The target is an acyltransferase from Alphaproteobacteria: MLATYGGAIRIEDHVSVNPYSVLYGHGGLDVGEGTRIAAHVVVVPANHGIEPDAPIRVQPMITRGIRIGADVWIGAGVRILDGAEIVPGCVLAAGAVVLPSLRTEPMGIYGGVPARRIGSRIKPEEAP

The starting binder is a nanobody (VHH): EVQLQESGGGLVQAGGSLRLSCAASGSIDSKHAMGWYRQAPGKQREVVAVIFSRGEIYYVDSVKGRFTISRDNAKNTVYLQMNSLKPEDTAVYYCNVIRMGPNLKTEWGKGTLVTVSS

The two are predicted to dock like this:
């Protein structure tokens, strides 16, 4: 775990982090209670500037941070990018790439590149 | 076993306010999440707001700034204050209790109708 650029990493109780996962804290990282992080997960709360009129190496880092709620299951090989918000109870299917544009809902299941909603842990009720 | 009773629904003009209440009876503790979902005719039930056991609150984007969820643990009651109501808020509103964790369980109320006229 590495936090630079003034960020901090906060990990609540009963969080598991499996081998070969990388958790950066550059813009800040919060991980809620009981969240399960599988192997080979990368969480990067930072970006480089990409303006066309300067080399990337001289552009400042953008550090929005990442928030991961309680009771989240993050599948193997998931990539979580700067600015992402994962609300409690979500599942991120293996290999998903989570962009900051993803709007998560409680207990939602997300997968793919880029990640999108593919289900919910709560079965929807139909009108009678 | 938990039983849920919603109240506070009704007919209101656009721009108006309503306050929904949901009292829970039975085995509930502070480790449960409580929430409000809604279902418009012909649509799937969707989340509106959830208050989690540690106090974190979720709102769907369409209600942020207009709706406020709160919880009275002494009365095992969750509230939804709905301000600046719009016709698209018209739905049956369901209270629920969500036991988080590996054996996720949900209990639903019977619903209360909210109709917002233009």

The site consists mostly of target loops, where the nonpolar V87, P88, P106 and M107 lie among charged residues such as E12, E33, D71, R103, E105 and R121. The nanobody meets it with CDR2, CDR3 and part of its framework. Numbering runs sequentially along each chain and follows no antibody scheme. All structures and outcomes here come from computational prediction, not measurement, so real binding may differ.

Each variant is built on and compared with the current lead, which at first is the starting design. Substitutions are always in the binder.

What do Y58->R and G101->N do? In CDR2, Y58 rests against target V87, E105 and P106, while in CDR3 the G101 backbone hydrogen-bonds to target D71 and R121. The pair is predicted to diminish binding sharply, and the binder can no longer be placed reliably. Arginine may be a poor substitute for a ring lying against valine and proline, though either substitution could be responsible.

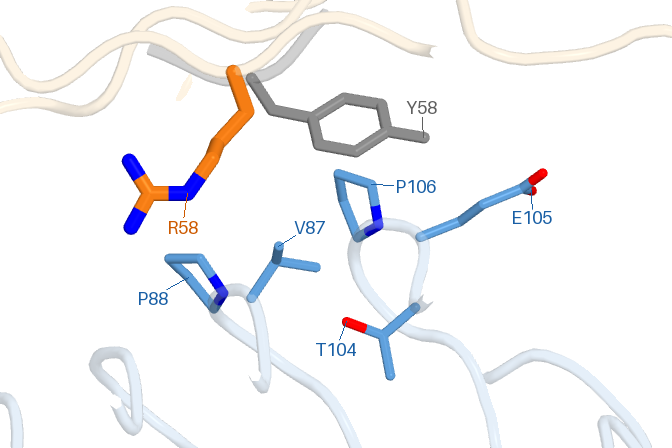
Y58->R is overlaid on the earlier design's pose, with the old side chain gray, the new one orange, and target V87, P88, E105 and P106 blue. These views use one predicted model apiece and draw its polar contacts as dashes; the text goes by what most predictions agree on, which may be fewer bonds.

How does D29->G fare with E56->S? D29, in CDR1, has no lasting contact with the target, and E56, in CDR2, lies against target P88. The result is a large predicted loss, with no dependable structure for the complex. Serine may be too short to cover the proline, and glycine might loosen CDR1.

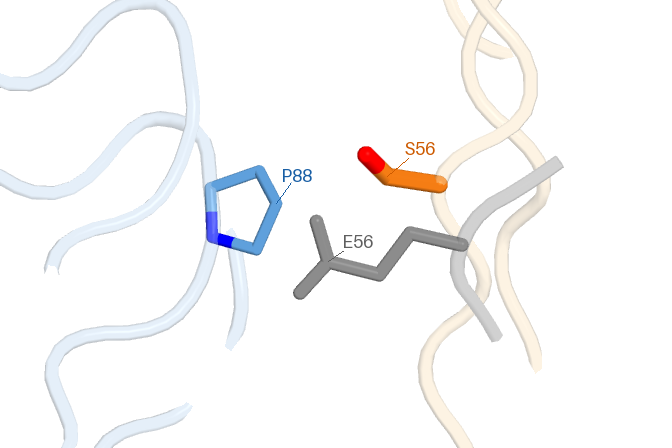
E56->S is shown beside target P88.

What if D29->F is paired with F52->W? D29 makes no steady contact, whereas F52 in CDR2 sits against target P88 and P106. This variant is strongly disfavored by the calculation, and its position on the target is uncertain. The larger indole may not fit against the prolines, although an effect of the new CDR1 phenylalanine cannot be excluded.

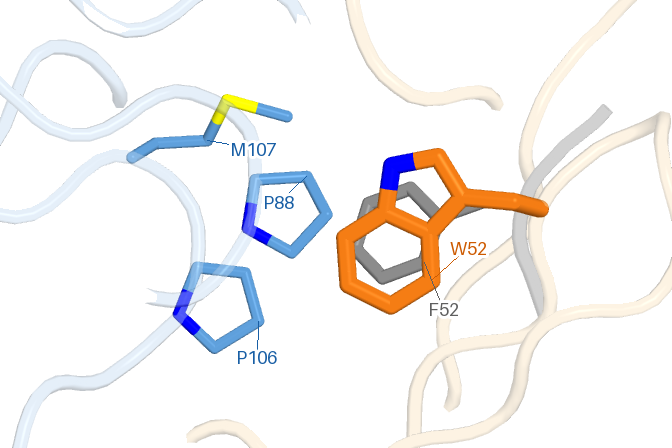
F52->W is overlaid on the earlier pose near target P88, P106 and M107.

What comes of Y58->N and L104->M? Y58 covers target V87, E105 and P106, and L104 in CDR3 touches target M107 and R121. Predicted affinity is far lower, and no clear binding mode emerges. Since methionine keeps much of leucine's character, exchanging the broad ring for a small polar amide seems the likelier cause.

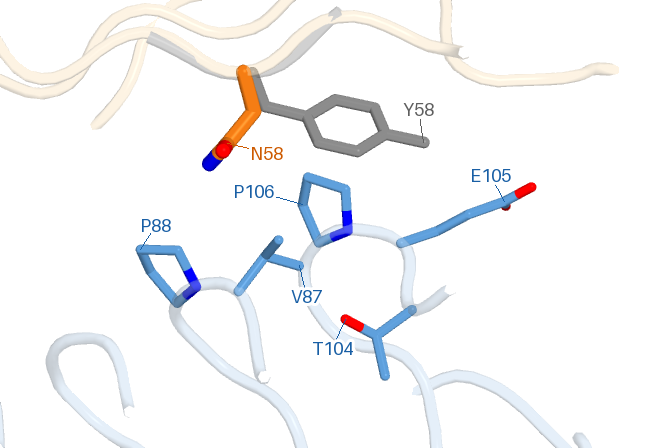
Y58->N is superimposed on the earlier pose beside target V87, P88, E105 and P106.

How does the complex respond to V50->Y and E56->T? Each of these CDR2 residues meets a target proline, V50 touching P106 and E56 touching P88. The substitutions are predicted to destabilize the complex severely, leaving its geometry unresolved. Tyrosine could crowd a space suited to valine, while threonine may lack the reach of glutamate.

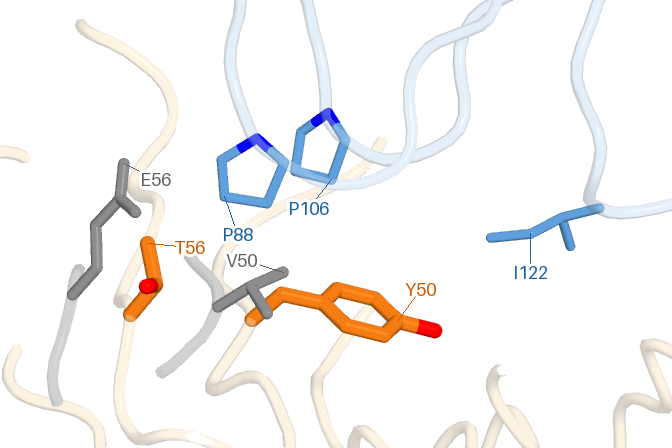
E56->T and V50->Y appear with target P88, P106 and I122.

What happens with F52->T and G101->E? F52 contacts target P88 and P106, and G101 bonds through its backbone to target D71 and R121. A steep predicted loss follows, with no trustworthy placement. Threonine probably leaves the prolines poorly covered, and glutamate may be repelled by target D71.

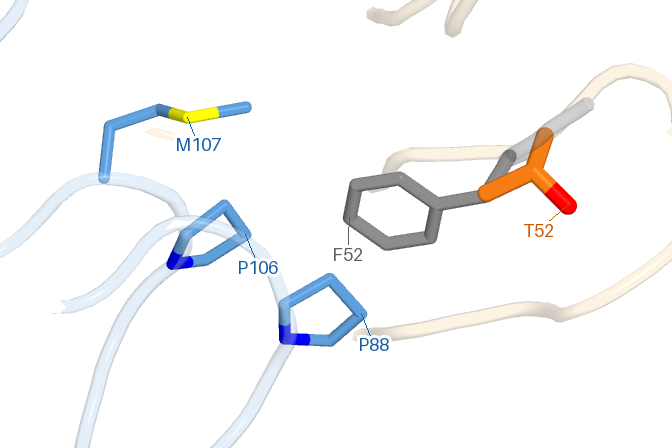
F52->T is laid over the earlier pose with target P88, P106 and M107.

What about the neighboring substitutions E56->D and I57->T? E56 leans on target P88, while I57 has no consistent partner on the target. The calculation heavily disfavors the pair and settles on no arrangement. Aspartate keeps the charge but is shorter, so reach may matter at position 56, or I57 may help hold CDR2 in shape.

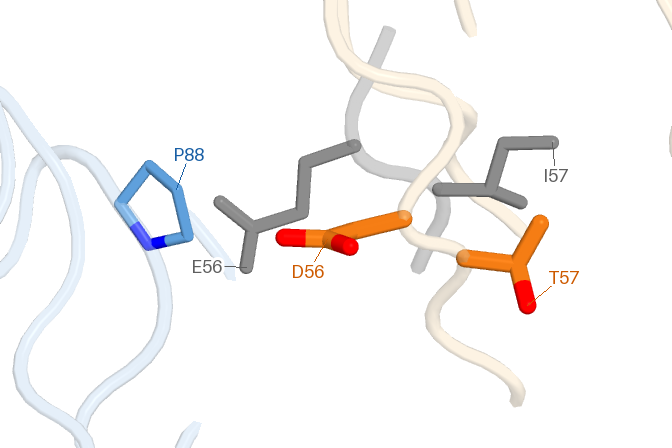
E56->D and I57->T are drawn with target P88.

How do R54->K and Y58->F affect the design? R54 in CDR2 forms salt bridges with target E12 and E33, and Y58 lies on target V87, E105 and P106. Together they are predicted to boost binding, and this variant becomes the current lead.

K54 keeps the bridge to target E33, and F58 touches the same residues as the tyrosine did. Elsewhere, binder I98 gains contact with target I122, and G101 loses its hydrogen bond to target R121. The ring at 58 apparently needs no hydroxyl on this largely nonpolar patch, but the gain cannot be assigned to either substitution alone.

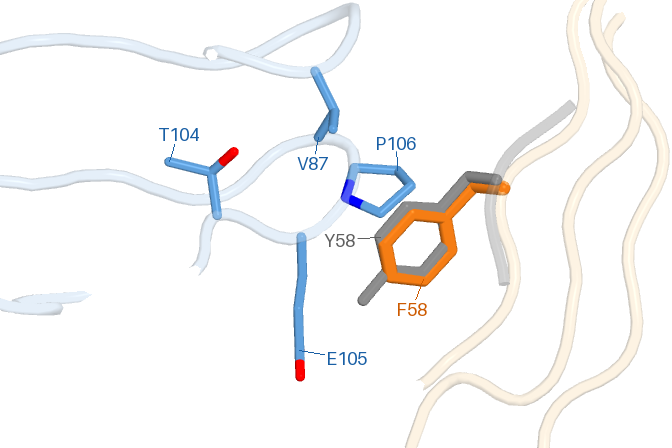
Y58->F is shown against target V87, T104, E105 and P106.

With K54 and F58 in place, what do F52->L and I98->V do? F52 rests on target P88 and P106, and I98 in CDR3 reaches target I122. Predicted affinity is much lower, and the binder's orientation becomes unclear. Both replacements are nonpolar but smaller, which suggests that hydrophobicity alone is not enough at one or both positions.

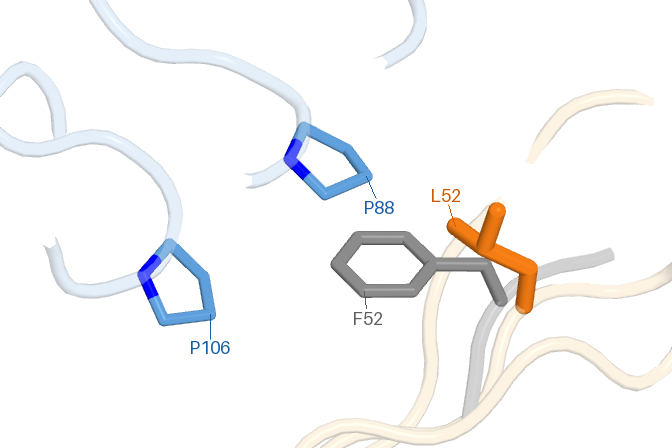
F52->L is overlaid on the earlier pose next to target P88 and P106.

What follows from F58->Y together with M100->N? F58 contacts target V87, E105 and P106, while M100 in CDR3 lies against target D71 and M107. The predicted loss is large, and no reliable complex is modelled. Tyrosine was compatible with the starting interface, so suspicion falls mainly on replacing the long, nonpolar methionine with a short amide.

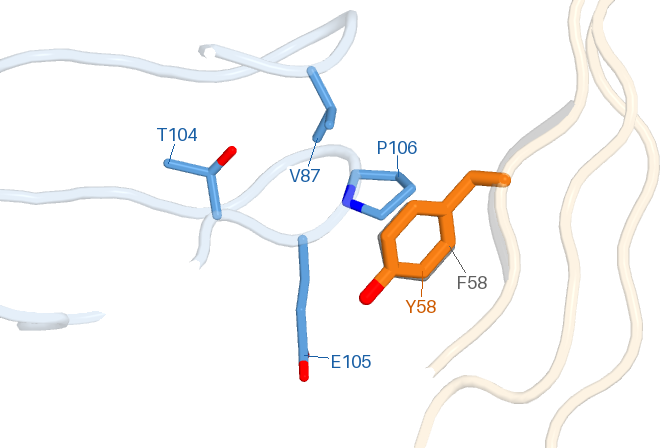
F58->Y is superimposed on the earlier pose with target V87, T104, E105 and P106.

How does a variant with K54->Q and F58->P compare? K54 pairs with target E33, and F58 covers target V87, E105 and P106. It is predicted to destabilize the complex greatly, and its contacts cannot be assigned. Glutamine removes the positive charge, while proline removes the aromatic ring and may distort the backbone, any of which could contribute.

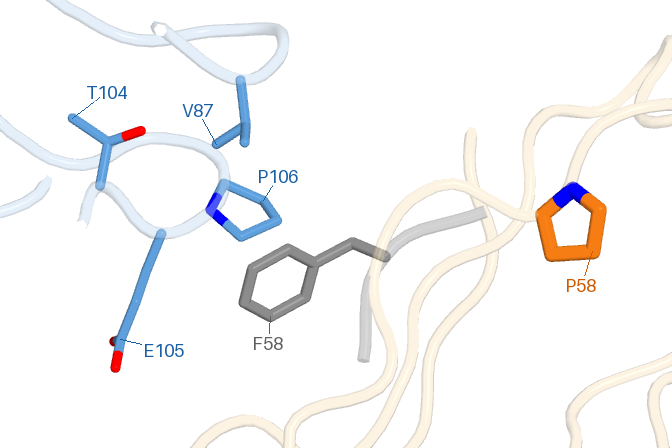
F58->P is laid onto the earlier pose beside target V87, T104, E105 and P106.

What if F52->L comes with G101->S? F52 touches target P88 and P106, and the G101 backbone hydrogen-bonds to target D71. The combination is strongly disfavored by the calculation, with no convincing fit to the site. Leucine at 52 has now fared poorly with different partners, hinting that the prolines prefer a flat aromatic face.

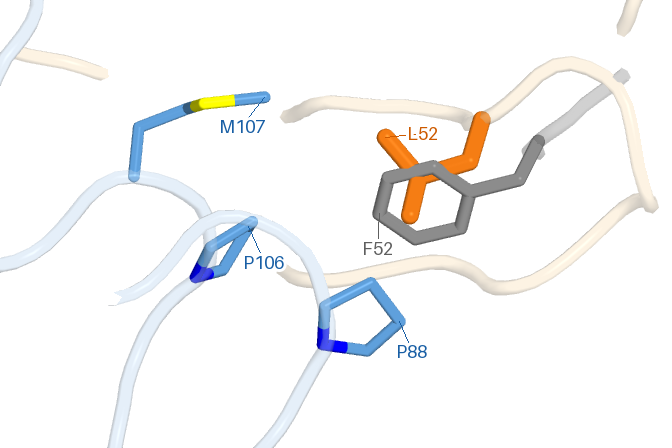
F52->L appears with target P88, P106 and M107.

What is the effect of F58->V and L104->M? F58 spans target V87, E105 and P106, and L104 meets target M107 and R121. They are predicted to diminish binding markedly, leaving the pose in doubt. Valine probably covers too little of the patch, but L104->M also accompanied the earlier asparagine at 58 and may carry its own cost.

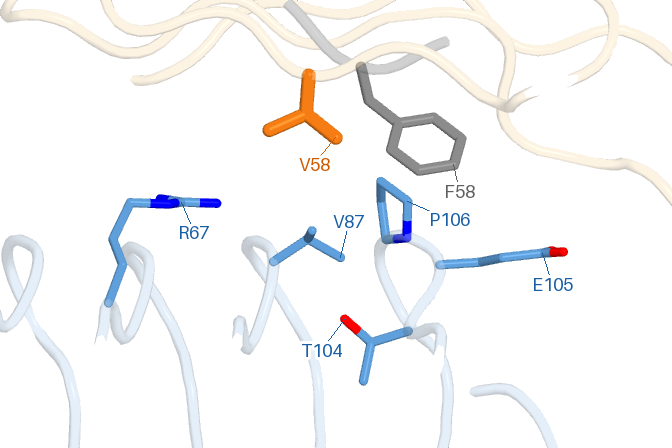
F58->V is shown among target R67, V87, T104, E105 and P106.

How do F52->W and F58->L work together? Both phenylalanines touch target P106, with F52 also on target P88 and F58 on target V87 and E105. Predicted affinity is far lower, and the binder finds no well-defined position. Added bulk at one position apparently cannot make up for a missing ring at the other, and may itself cause crowding.

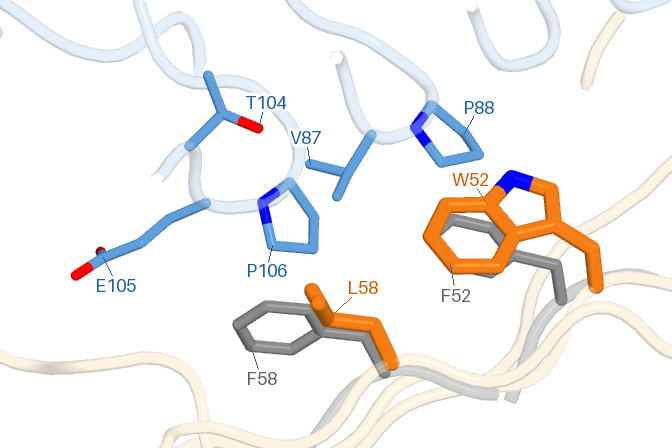
F58->L and F52->W are drawn with target V87, P88, E105 and P106.

What results from F52->V and L104->D? F52 lies on target P88 and P106, and L104 on target M107 and R121. The outcome is a heavy predicted loss, without a credible bound structure. Although aspartate could in principle pair with the arginine, both substitutions remove nonpolar surface that the interface probably relies on.

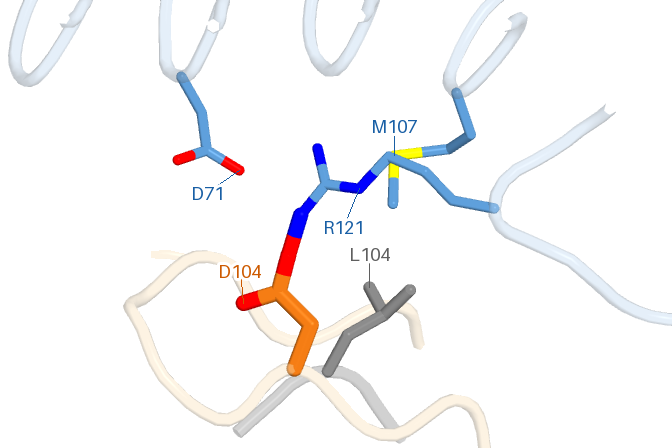
L104->D is shown near target D71, M107 and R121.

What happens when CDR3 takes I98->Y and L104->G? I98 touches target I122, and L104 touches target M107 and R121. The variant is disfavored by the calculation, though less severely than the preceding one. Y98 now rests on target M107, while G104 makes no stable contact. The tyrosine seemingly fails to compensate for the lost packing on target R121 and I122.

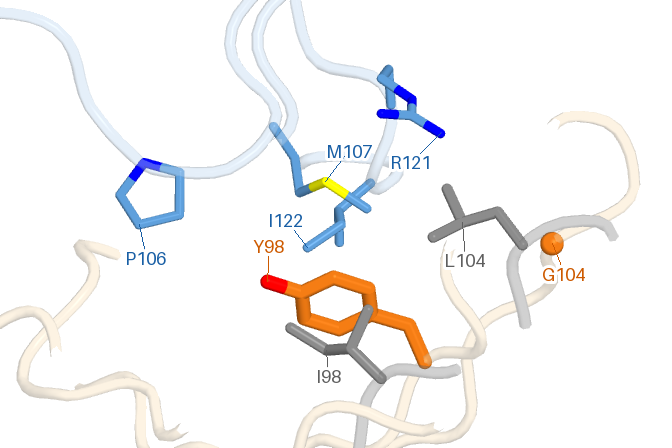
I98->Y and L104->G appear with target P106, M107, R121 and I122.

And when CDR2 takes S53->G and E56->W? S53 has no regular contact with the target. In the current lead, E56 forms a salt bridge with target R67 and leans on target P88. Predicted affinity is higher, so both substitutions are carried forward.

W56 spreads across target R67, I68, G69, E85, I86, V87 and P88, while G53 still has no steady partner. Binder F52 gains contact with target V87, and I98 loses its contact with target I122. The broad indole plausibly repays the lost salt bridge by covering surface that serine, threonine and aspartate could not reach. Glycine may help the loop adjust, so the credit cannot be divided.

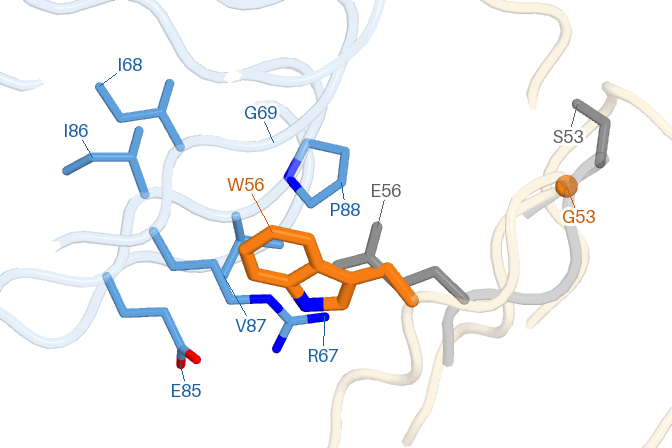
E56->W and S53->G are shown with target R67, I68, G69, E85, I86, V87 and P88.

What do G101->R and T106->V change? In the current lead, G101 only grazes target D71 and R121, and binder T106, also in CDR3, just brushes target I122. The pair brings a predicted gain, and both are kept.

R101 forms a salt bridge with target E33 and V106 settles against target I122, while binder I98 loses a contact with target M107. Arginine offers length and positive charge that asparagine, glutamate and serine lacked at 101. Valine swaps a hydroxyl for a methyl group, which should suit a neighboring isoleucine. Either or both may account for the gain.

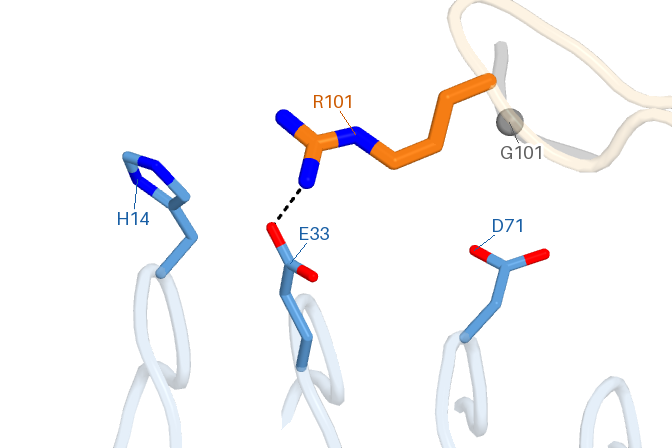
G101->R is drawn with target H14, E33 and D71.

The best design overall carries S53->G, R54->K, E56->W, Y58->F, G101->R and T106->V. Its interface is modelled with confidence, and its predicted affinity is far higher than that of the starting design.

Its sequence is: EVQLQESGGGLVQAGGSLRLSCAASGSIDSKHAMGWYRQAPGKQREVVAVIFGKGWIFYVDSVKGRFTISRDNAKNTVYLQMNSLKPEDTAVYYCNVIRMRPNLKVEWGKGTLVTVSS

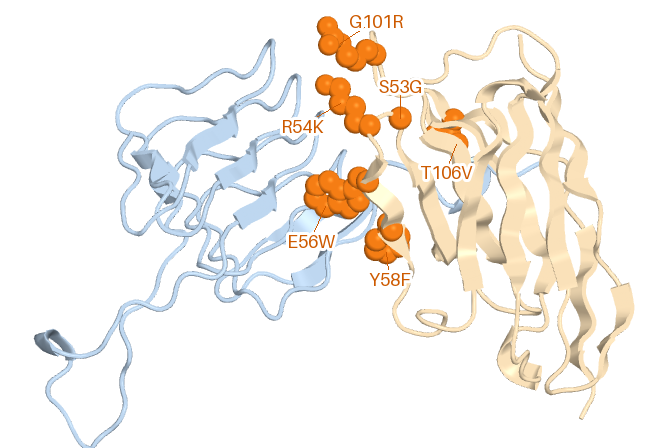
The whole final complex is shown with the target pale blue, the binder pale orange, and side chains that differ from the start as orange spheres.

What, then, does this target want from a binder? The predictions favor an aromatic CDR2 surface over target V87, P88 and P106, with phenylalanine at 52 and 58 and tryptophan at 56, supported by the compact V47 and V50. In CDR3 they favor nonpolar side chains, with M100 and L104 on target M107 and V106 on target I122.

Around that core, the modelled interface pairs opposite charges: binder K54 with target E12 and E33, binder R101 with target E33, and binder D61 with target R103. The binder's framework residues R45, Y94 and W108 also meet the target's tail, from E126 to P128.

The predictions disfavor variants that replace F52, put a nonaromatic residue at 58, shorten the side chain at 56, enlarge V50, or strip nonpolar bulk from 100 or 104. Because substitutions always come in pairs here, these preferences are inferences, best supported at 52, 56 and 58, where several different variants agree.